An arginine stood out on the chosen face of FlhD, a flagellar transcriptional regulator from Acidovorax sp., its long, charged side chain bordering a patch of leucine, methionine and alanine. A helical minibinder of 79 residues was edited against this face, each round starting from the best design so far, called the template. All structures and binding outcomes described here came from computer prediction, not from measurement.

Target sequence: MTSEQLLAEIREANLTYLMLAQTLIRQDKAEAVFRLGLNEEAADILASLSAAQVLKLASRNTLLCSFRVDDELVWSLLTSHNTPRKAASEATNTLHANILMASRVSEVL

Starting binder: SLSEERKREIFQRLYILLRRIIRKLLRSGSISRRMYDYVAMAIDEATTEEEWRALIDAALEDDLSDEDRREVEELKREL

Structure prediction before any mutation:
Amino acid sequence: MTSEQLLAEIREANLTYLMLAQTLIRQDKAEAVFRLGLNEEAADILASLSAAQVLKLASRNTLLCSFRVDDELVWSLLTSHNTPRKAASEATNTLHANILMASRVSEVL
Amino acid sequence: SLSEERKREIFQRLYILLRRIIRKLLRSGSISRRMYDYVAMAIDEATTEEEWRALIDAALEDDLSDEDRREVEELKREL
Repeated sequence: MTSEQLLAEIREANLTYLMLAQTLIRQDKAEAVFRLGLNEEAADILASLSAAQVLKLASRNTLLCSFRVDDELVWSLLTSHNTPRKAASEATNTLHANILMASRVSEVL
Repeated sequence: SLSEERKREIFQRLYILLRRIIRKLLRSGSISRRMYDYVAMAIDEATTEEEWRALIDAALEDDLSDEDRREVEELKREL
């Protein structure tokens, strides 16, 4: 894959992500905040963006989203095969990832 | 500090230029049909200077031909 192709793929992925995020927020903001890991203020900003602003935001050399797997506990659970006691930490890991995602959206805008 | 009439004239030139560019990018396979449709919608909906500047910035991030890049940059300077 060439550098030019890679940048095009990143732009496409960012656009797909932003369009989905706007759709979720517009349909049910409380659910979107949960699913996207955004705070309410970030969700309001994201939903208000024009198509031109969305395109500007999508046109980056990095992905807008990041791995939610940045918690030491989540990392160890994902690398441990056949681990029987995983369900209890899932909500915590999701919340942590959601906070990180919301912080990054605020920085870009 | 440009007049509203001058800005509208520049926006019209940007409209024509950007529509031509995305058609070329679609034909070359540089953008998907989905991206083409979204950008076309964004160009059609743009009404403010801020929106047009955002479209210019997005266009300049693409791998434009030297001629297309020069034309976009010229209109950016005029705005």

Round 1 tried I31N+M41V+E61L. The binder's loop residue Ile31 only grazed target Glu12, as Met41 in helix 2 did target Ala51. Glu61 in helix 3 made a backbone hydrogen bond to target Arg11 and rested against Ser59. The variant was predicted to bind far less avidly than the template. It could not be placed reliably on the target, so no contacts showed which edit was responsible.

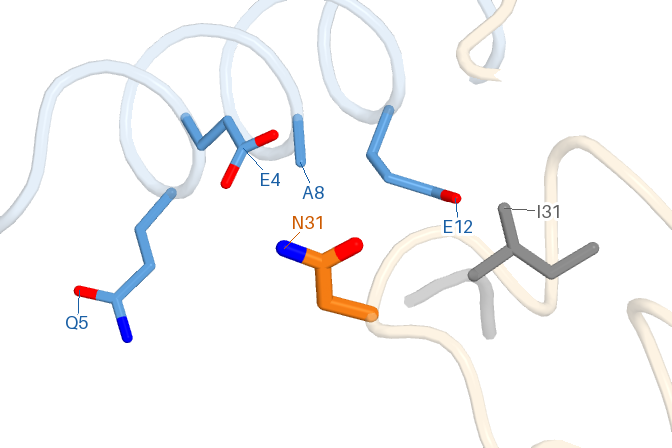
The I31N edit, with the old side chain in gray, the new one in orange, and target Glu4, Gln5, Ala8 and Glu12 in blue. In every panel, a dashed line is a polar contact in that particular model; a bond that most other predictions lack is treated as absent in the text.

Round 2 applied A54L+A58D+D62E. In helix 3, binder Ala54 touched target Ala52 and Lys56, and binder Ala58 touched target Leu55. Asp62, in the following loop, formed a salt bridge with target Arg11. As modelled, the edits made little difference to binding, and the template stayed. Leu54 additionally reached target Gln53 and Glu62 kept the bridge, but Asp58 only brushed the target. Binder Asp57 lost its salt bridge to target Lys56, and binder Ser32 its backbone hydrogen bond to target Glu12. Gains and losses may have cancelled.

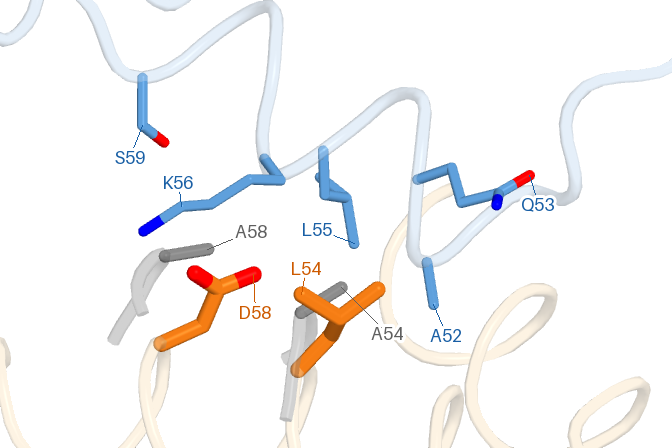
A54L and A58D beside target Ala52, Gln53, Leu55, Lys56 and Ser59.

Round 3 combined M35K+A54Y. Met35 in helix 2 lay against target Arg11, Glu12 and Leu15, while Ala54 faced target Ala52 and Lys56. Predicted binding was greatly diminished in this mutant, and no dependable complex emerged. Lysine may have been repelled by Arg11, or tyrosine may have been too bulky, but the pairing left the cause open.

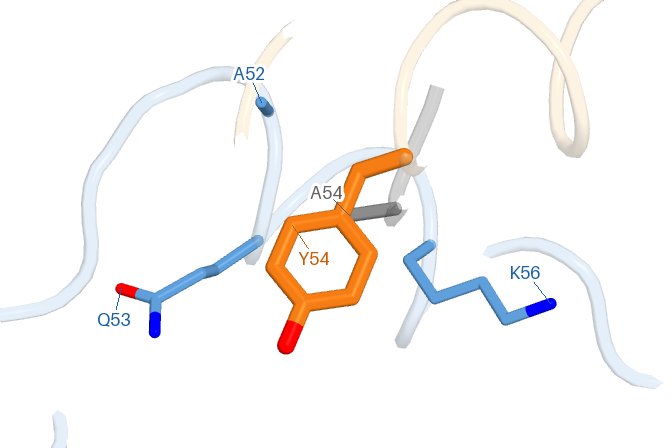
A54Y with target Ala52, Gln53 and Lys56.

Round 4 tested D63K alone. Binder Asp63, a loop residue, sat against target Glu4, bringing two negative charges together. Essentially no effect on affinity was predicted, and the edit was not kept. Lys63 formed a salt bridge with Glu4, while target Glu12 lost its contact with binder Met35 and its backbone hydrogen bond with binder Ser32. Surface ion pairs compete with water, which may explain why matching the charges earned so little.

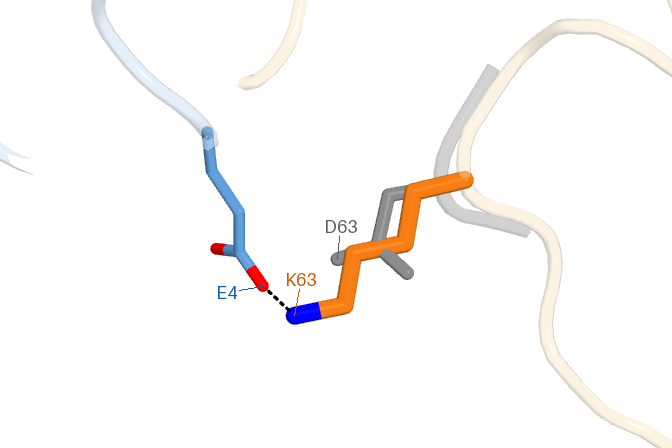
D63K next to target Glu4.

Round 5 introduced Y38W+A42M in helix 2. Tyr38 lay across the target's hydrophobic patch of Leu15, Met19, Ala51, Val54 and Leu55, and Ala42, one turn along, touched target Ala51. The variant's affinity was estimated to be far lower than the template's, with no trustworthy bound arrangement. Enlarging two neighbouring side chains probably overfilled a closely fitted surface, although either alone might have done so.

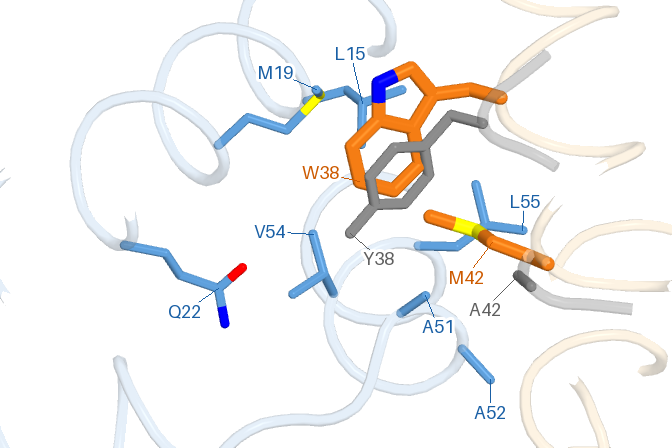
Y38W and A42M with target Leu15, Met19, Ala51, Val54, Leu55 and their neighbours.

Round 6 made the single edit E51D. Binder Glu51 in helix 3 leaned on target Ser50 and Ala52. Computed binding stayed put, so the starting design remained the template. The shorter Asp51 hydrogen bonded to Ser50 and still touched Ala52. Binder Ser32 lost its backbone bond to target Glu12, perhaps offsetting the gain.

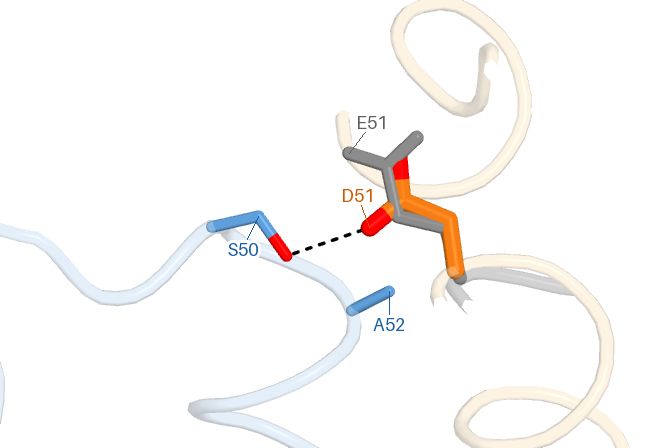
E51D beside target Ser50 and Ala52.

Round 7 tried R34L+E51D+D62Y. Arg34 in helix 2 touched and hydrogen bonded to target Thr16, Glu51 met target Ser50 and Ala52, and Asp62 paired with target Arg11. This variant was predicted to bind more avidly and became the template. Leu34 now lay against target Glu12, Asp51 bonded to Ser50, and Tyr62 rested on Arg11. Because E51D alone had been neutral, the gain probably involved one or both of the other edits. Each traded a polar interaction for packing against a charged residue, whose carbon stem offers some nonpolar surface.

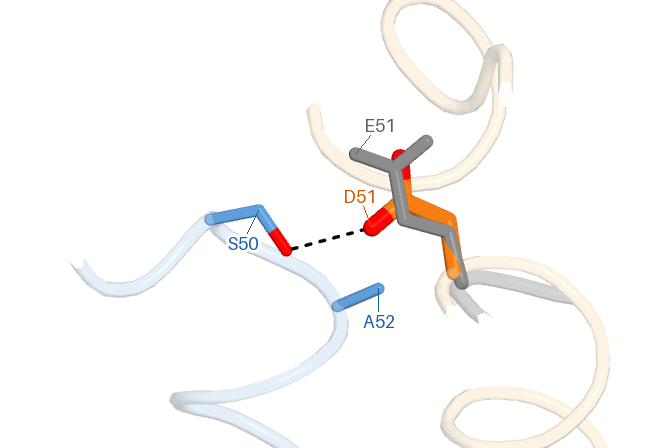
The E51D edit of round 7, with target Ser50 and Ala52.

Round 8 applied L26R+D37N+Y38F. Neither Leu26 in helix 1 nor Asp37 in helix 2 had a lasting contact with the target, whereas Tyr38 covered the hydrophobic patch. The edits left modelled binding about the same and were dropped. Phe38 touched the same five target residues, suggesting that the ring mattered more than its hydroxyl. Elsewhere, binder Glu50 lost a hydrogen bond to target Gln53.

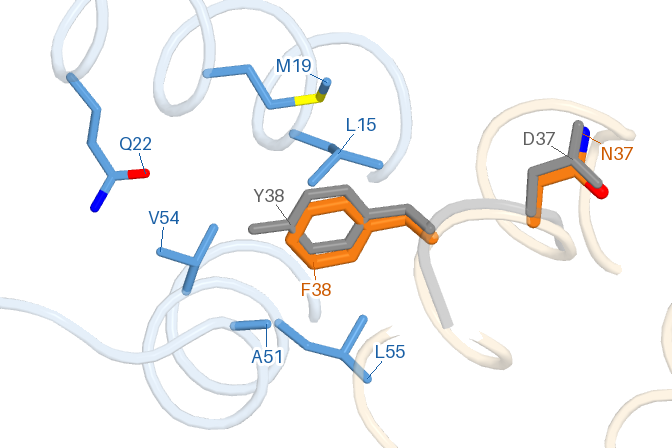
Y38F and D37N with target Leu15, Met19, Gln22, Ala51, Val54 and Leu55.

Round 9 tested M35D. In this template, Met35 touched target Arg11 and Leu15. The mutant's predicted binding was slightly enhanced, and the edit was carried forward. Asp35 gave up that packing for a salt bridge to Arg11. The same arginine gained a hydrogen bond with binder Tyr62 and lost its backbone bond with binder Glu61, while binder Asp63 came against target Glu4. The new interactions apparently just outweighed those surrendered.

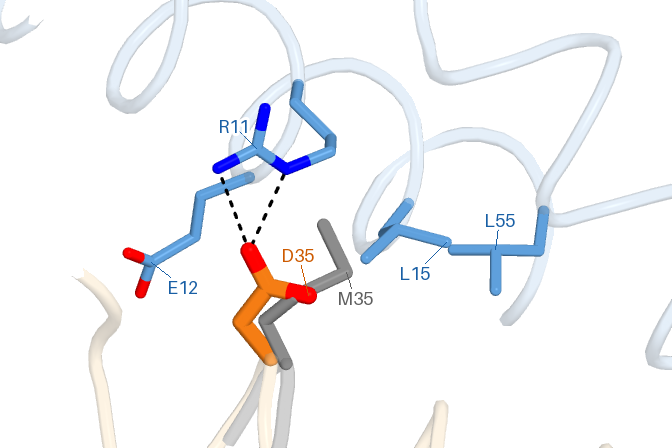
M35D with target Arg11, Glu12, Leu15 and Leu55.

Round 10 combined Q12A+Y38F. Binder Gln12 in helix 1 made no consistent contact with the target, and Tyr38 still occupied the patch. The expected effect on affinity was strongly detrimental, and the binder found no reliable position. The contacts did not explain this. Since phenylalanine had been tolerated earlier, an indirect effect of Q12A was one possibility.

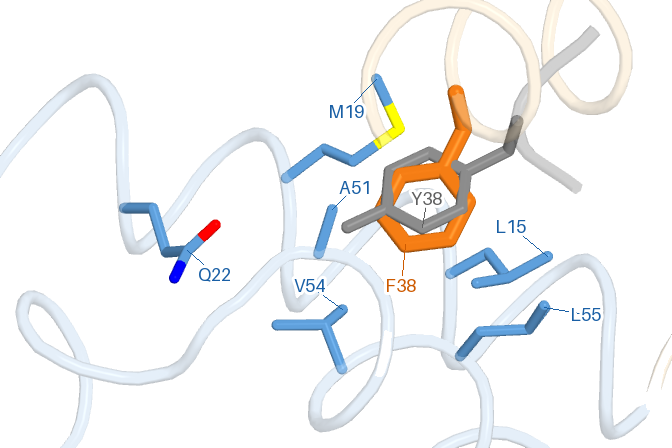
The Y38F edit of round 10, with target Leu15, Met19, Gln22, Ala51, Val54 and Leu55.

Round 11 paired L26R+Y38F, again changing one residue outside the interface along with the ring on the patch. Affinity was estimated to be close to that of the template, which was retained. Arg26 made no stable target contact and Phe38 kept all the tyrosine's partners. Binder Leu34 gained packing with target Met19, and binder Asp35 with target Arg11. This pointed toward Q12A, or its combination with Y38F, as the trouble in round 10.

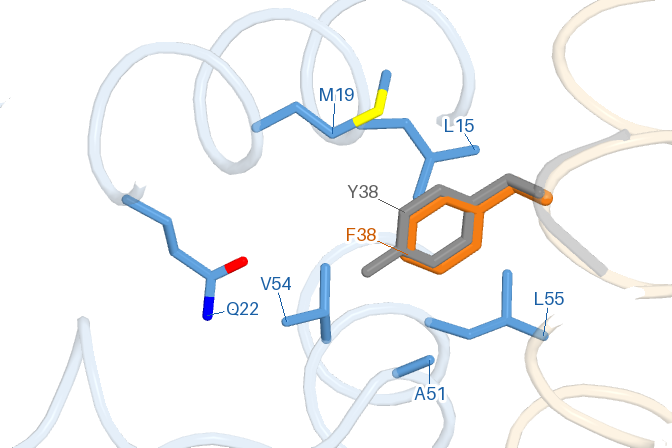
The Y38F edit of round 11, with target Leu15, Met19, Gln22, Ala51, Val54 and Leu55.

Round 12 introduced M41I+D51F. Met41 only skimmed target Ala51, while binder Asp51 bonded to target Ser50 and touched Ala52. Predicted binding went sharply down, leaving no credible complex to inspect. Phenylalanine's side chain could not have kept the hydrogen bond, and the branched isoleucine might also have disturbed helix 2.

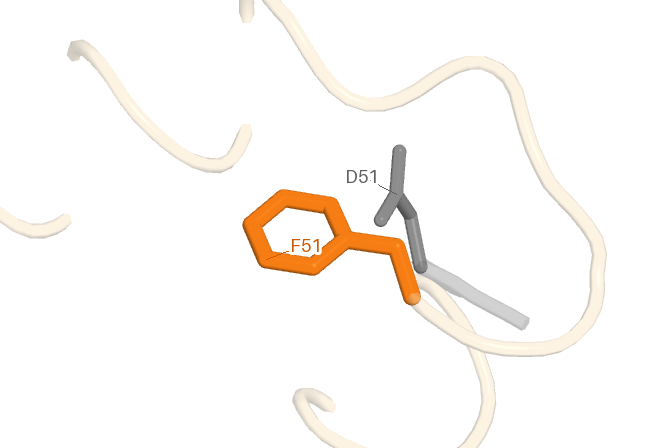
D51F, with the old binder laid onto the new pose and no target residue near enough to be drawn.

Round 13 tried D35Q+D51L, replacing the binder's salt bridge partner for target Arg11 and its hydrogen bond partner for target Ser50. The variant was predicted to bind far less avidly than the template, and its placement was uncertain. Losing both interactions was a plausible cause. A hydrophobic residue at binder position 51 had now twice accompanied a large loss, though never as the only edit.

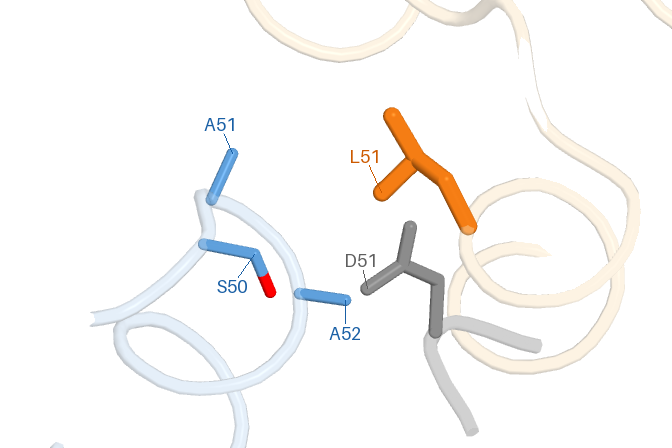
D51L with target Ser50, Ala51 and Ala52.

Round 14 applied D35M+V39A in helix 2. Asp35 paired with target Arg11, and Val39 pressed against target Leu55. The edits made the binder engage the target better in the prediction, and both were kept. Met35 regained target Arg11 and Leu15, and Ala39 still touched target Leu55, although Tyr38 no longer did. Binder Ala54 and Ala58 gained contacts with target Gln53 and Lys56, respectively. With methionine restored, this design differed from the round 7 template only by V39A, which isolated that edit as the advance between them. The smaller side chain may have let the helices settle closer to the target.

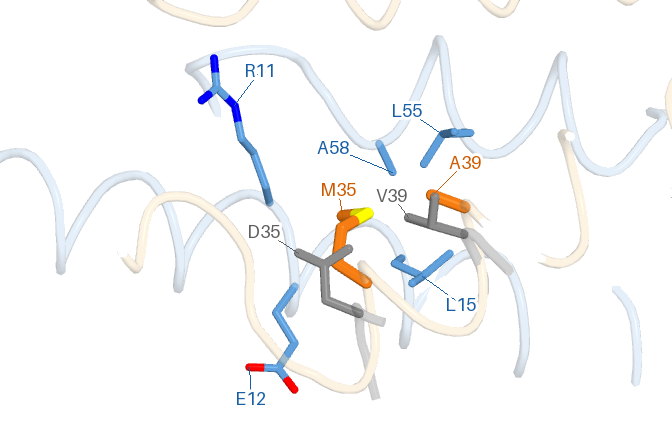
D35M and V39A with target Arg11, Glu12, Leu15, Leu55 and Ala58.

The round 14 design was the best overall. It carried R34L+V39A+E51D+D62Y, had a confidently modelled interface, and was predicted to bind far better than the starting binder.

Final binder: SLSEERKREIFQRLYILLRRIIRKLLRSGSISRLMYDYAAMAIDEATTEEDWRALIDAALEYDLSDEDRREVEELKREL

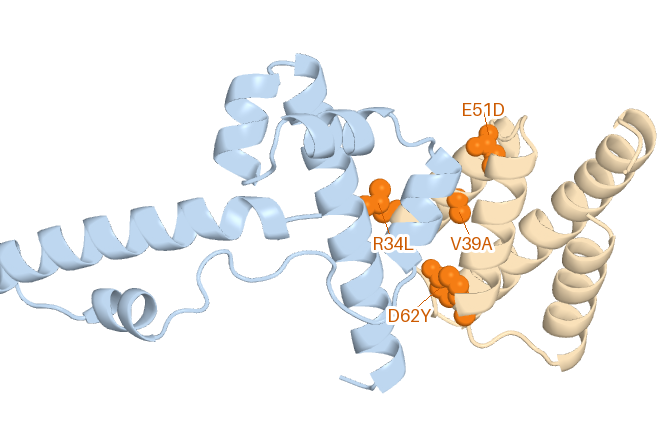
The whole final complex, with the target in pale blue, the binder in pale orange, and side chains that differ from the start as orange spheres.

The predictions favored an aromatic ring at binder position 38, tyrosine or in some backgrounds phenylalanine, seated on target Leu15, Met19, Ala51 and Val54. Around it they favored small side chains, with alanines at binder positions 39, 42, 54 and 58 lying along the target helix from Ala51 to Lys56. Target Arg11 was well served by methionine or aspartate at binder position 35, together with tyrosine at 62, while leucine at 34 covered target Glu12. At the rim, the preferred design placed an acid at binder position 51 beside target Ser50 and another at 57 against target Lys56. Hydrogen bonds from binder Ser32 and Glu50 to target Glu12 and Gln53 added further polar support.

The predictions disfavored enlarging binder positions 38 and 42 together, pairing lysine at 35 with tyrosine at 54, and placing hydrophobic residues at 51. Combinations that altered binder Met41 or Gln12 also fared badly, although those residues had little or no contact with the target. Every large loss came from several edits at once, so these cautions applied more firmly to the combinations than to any single residue.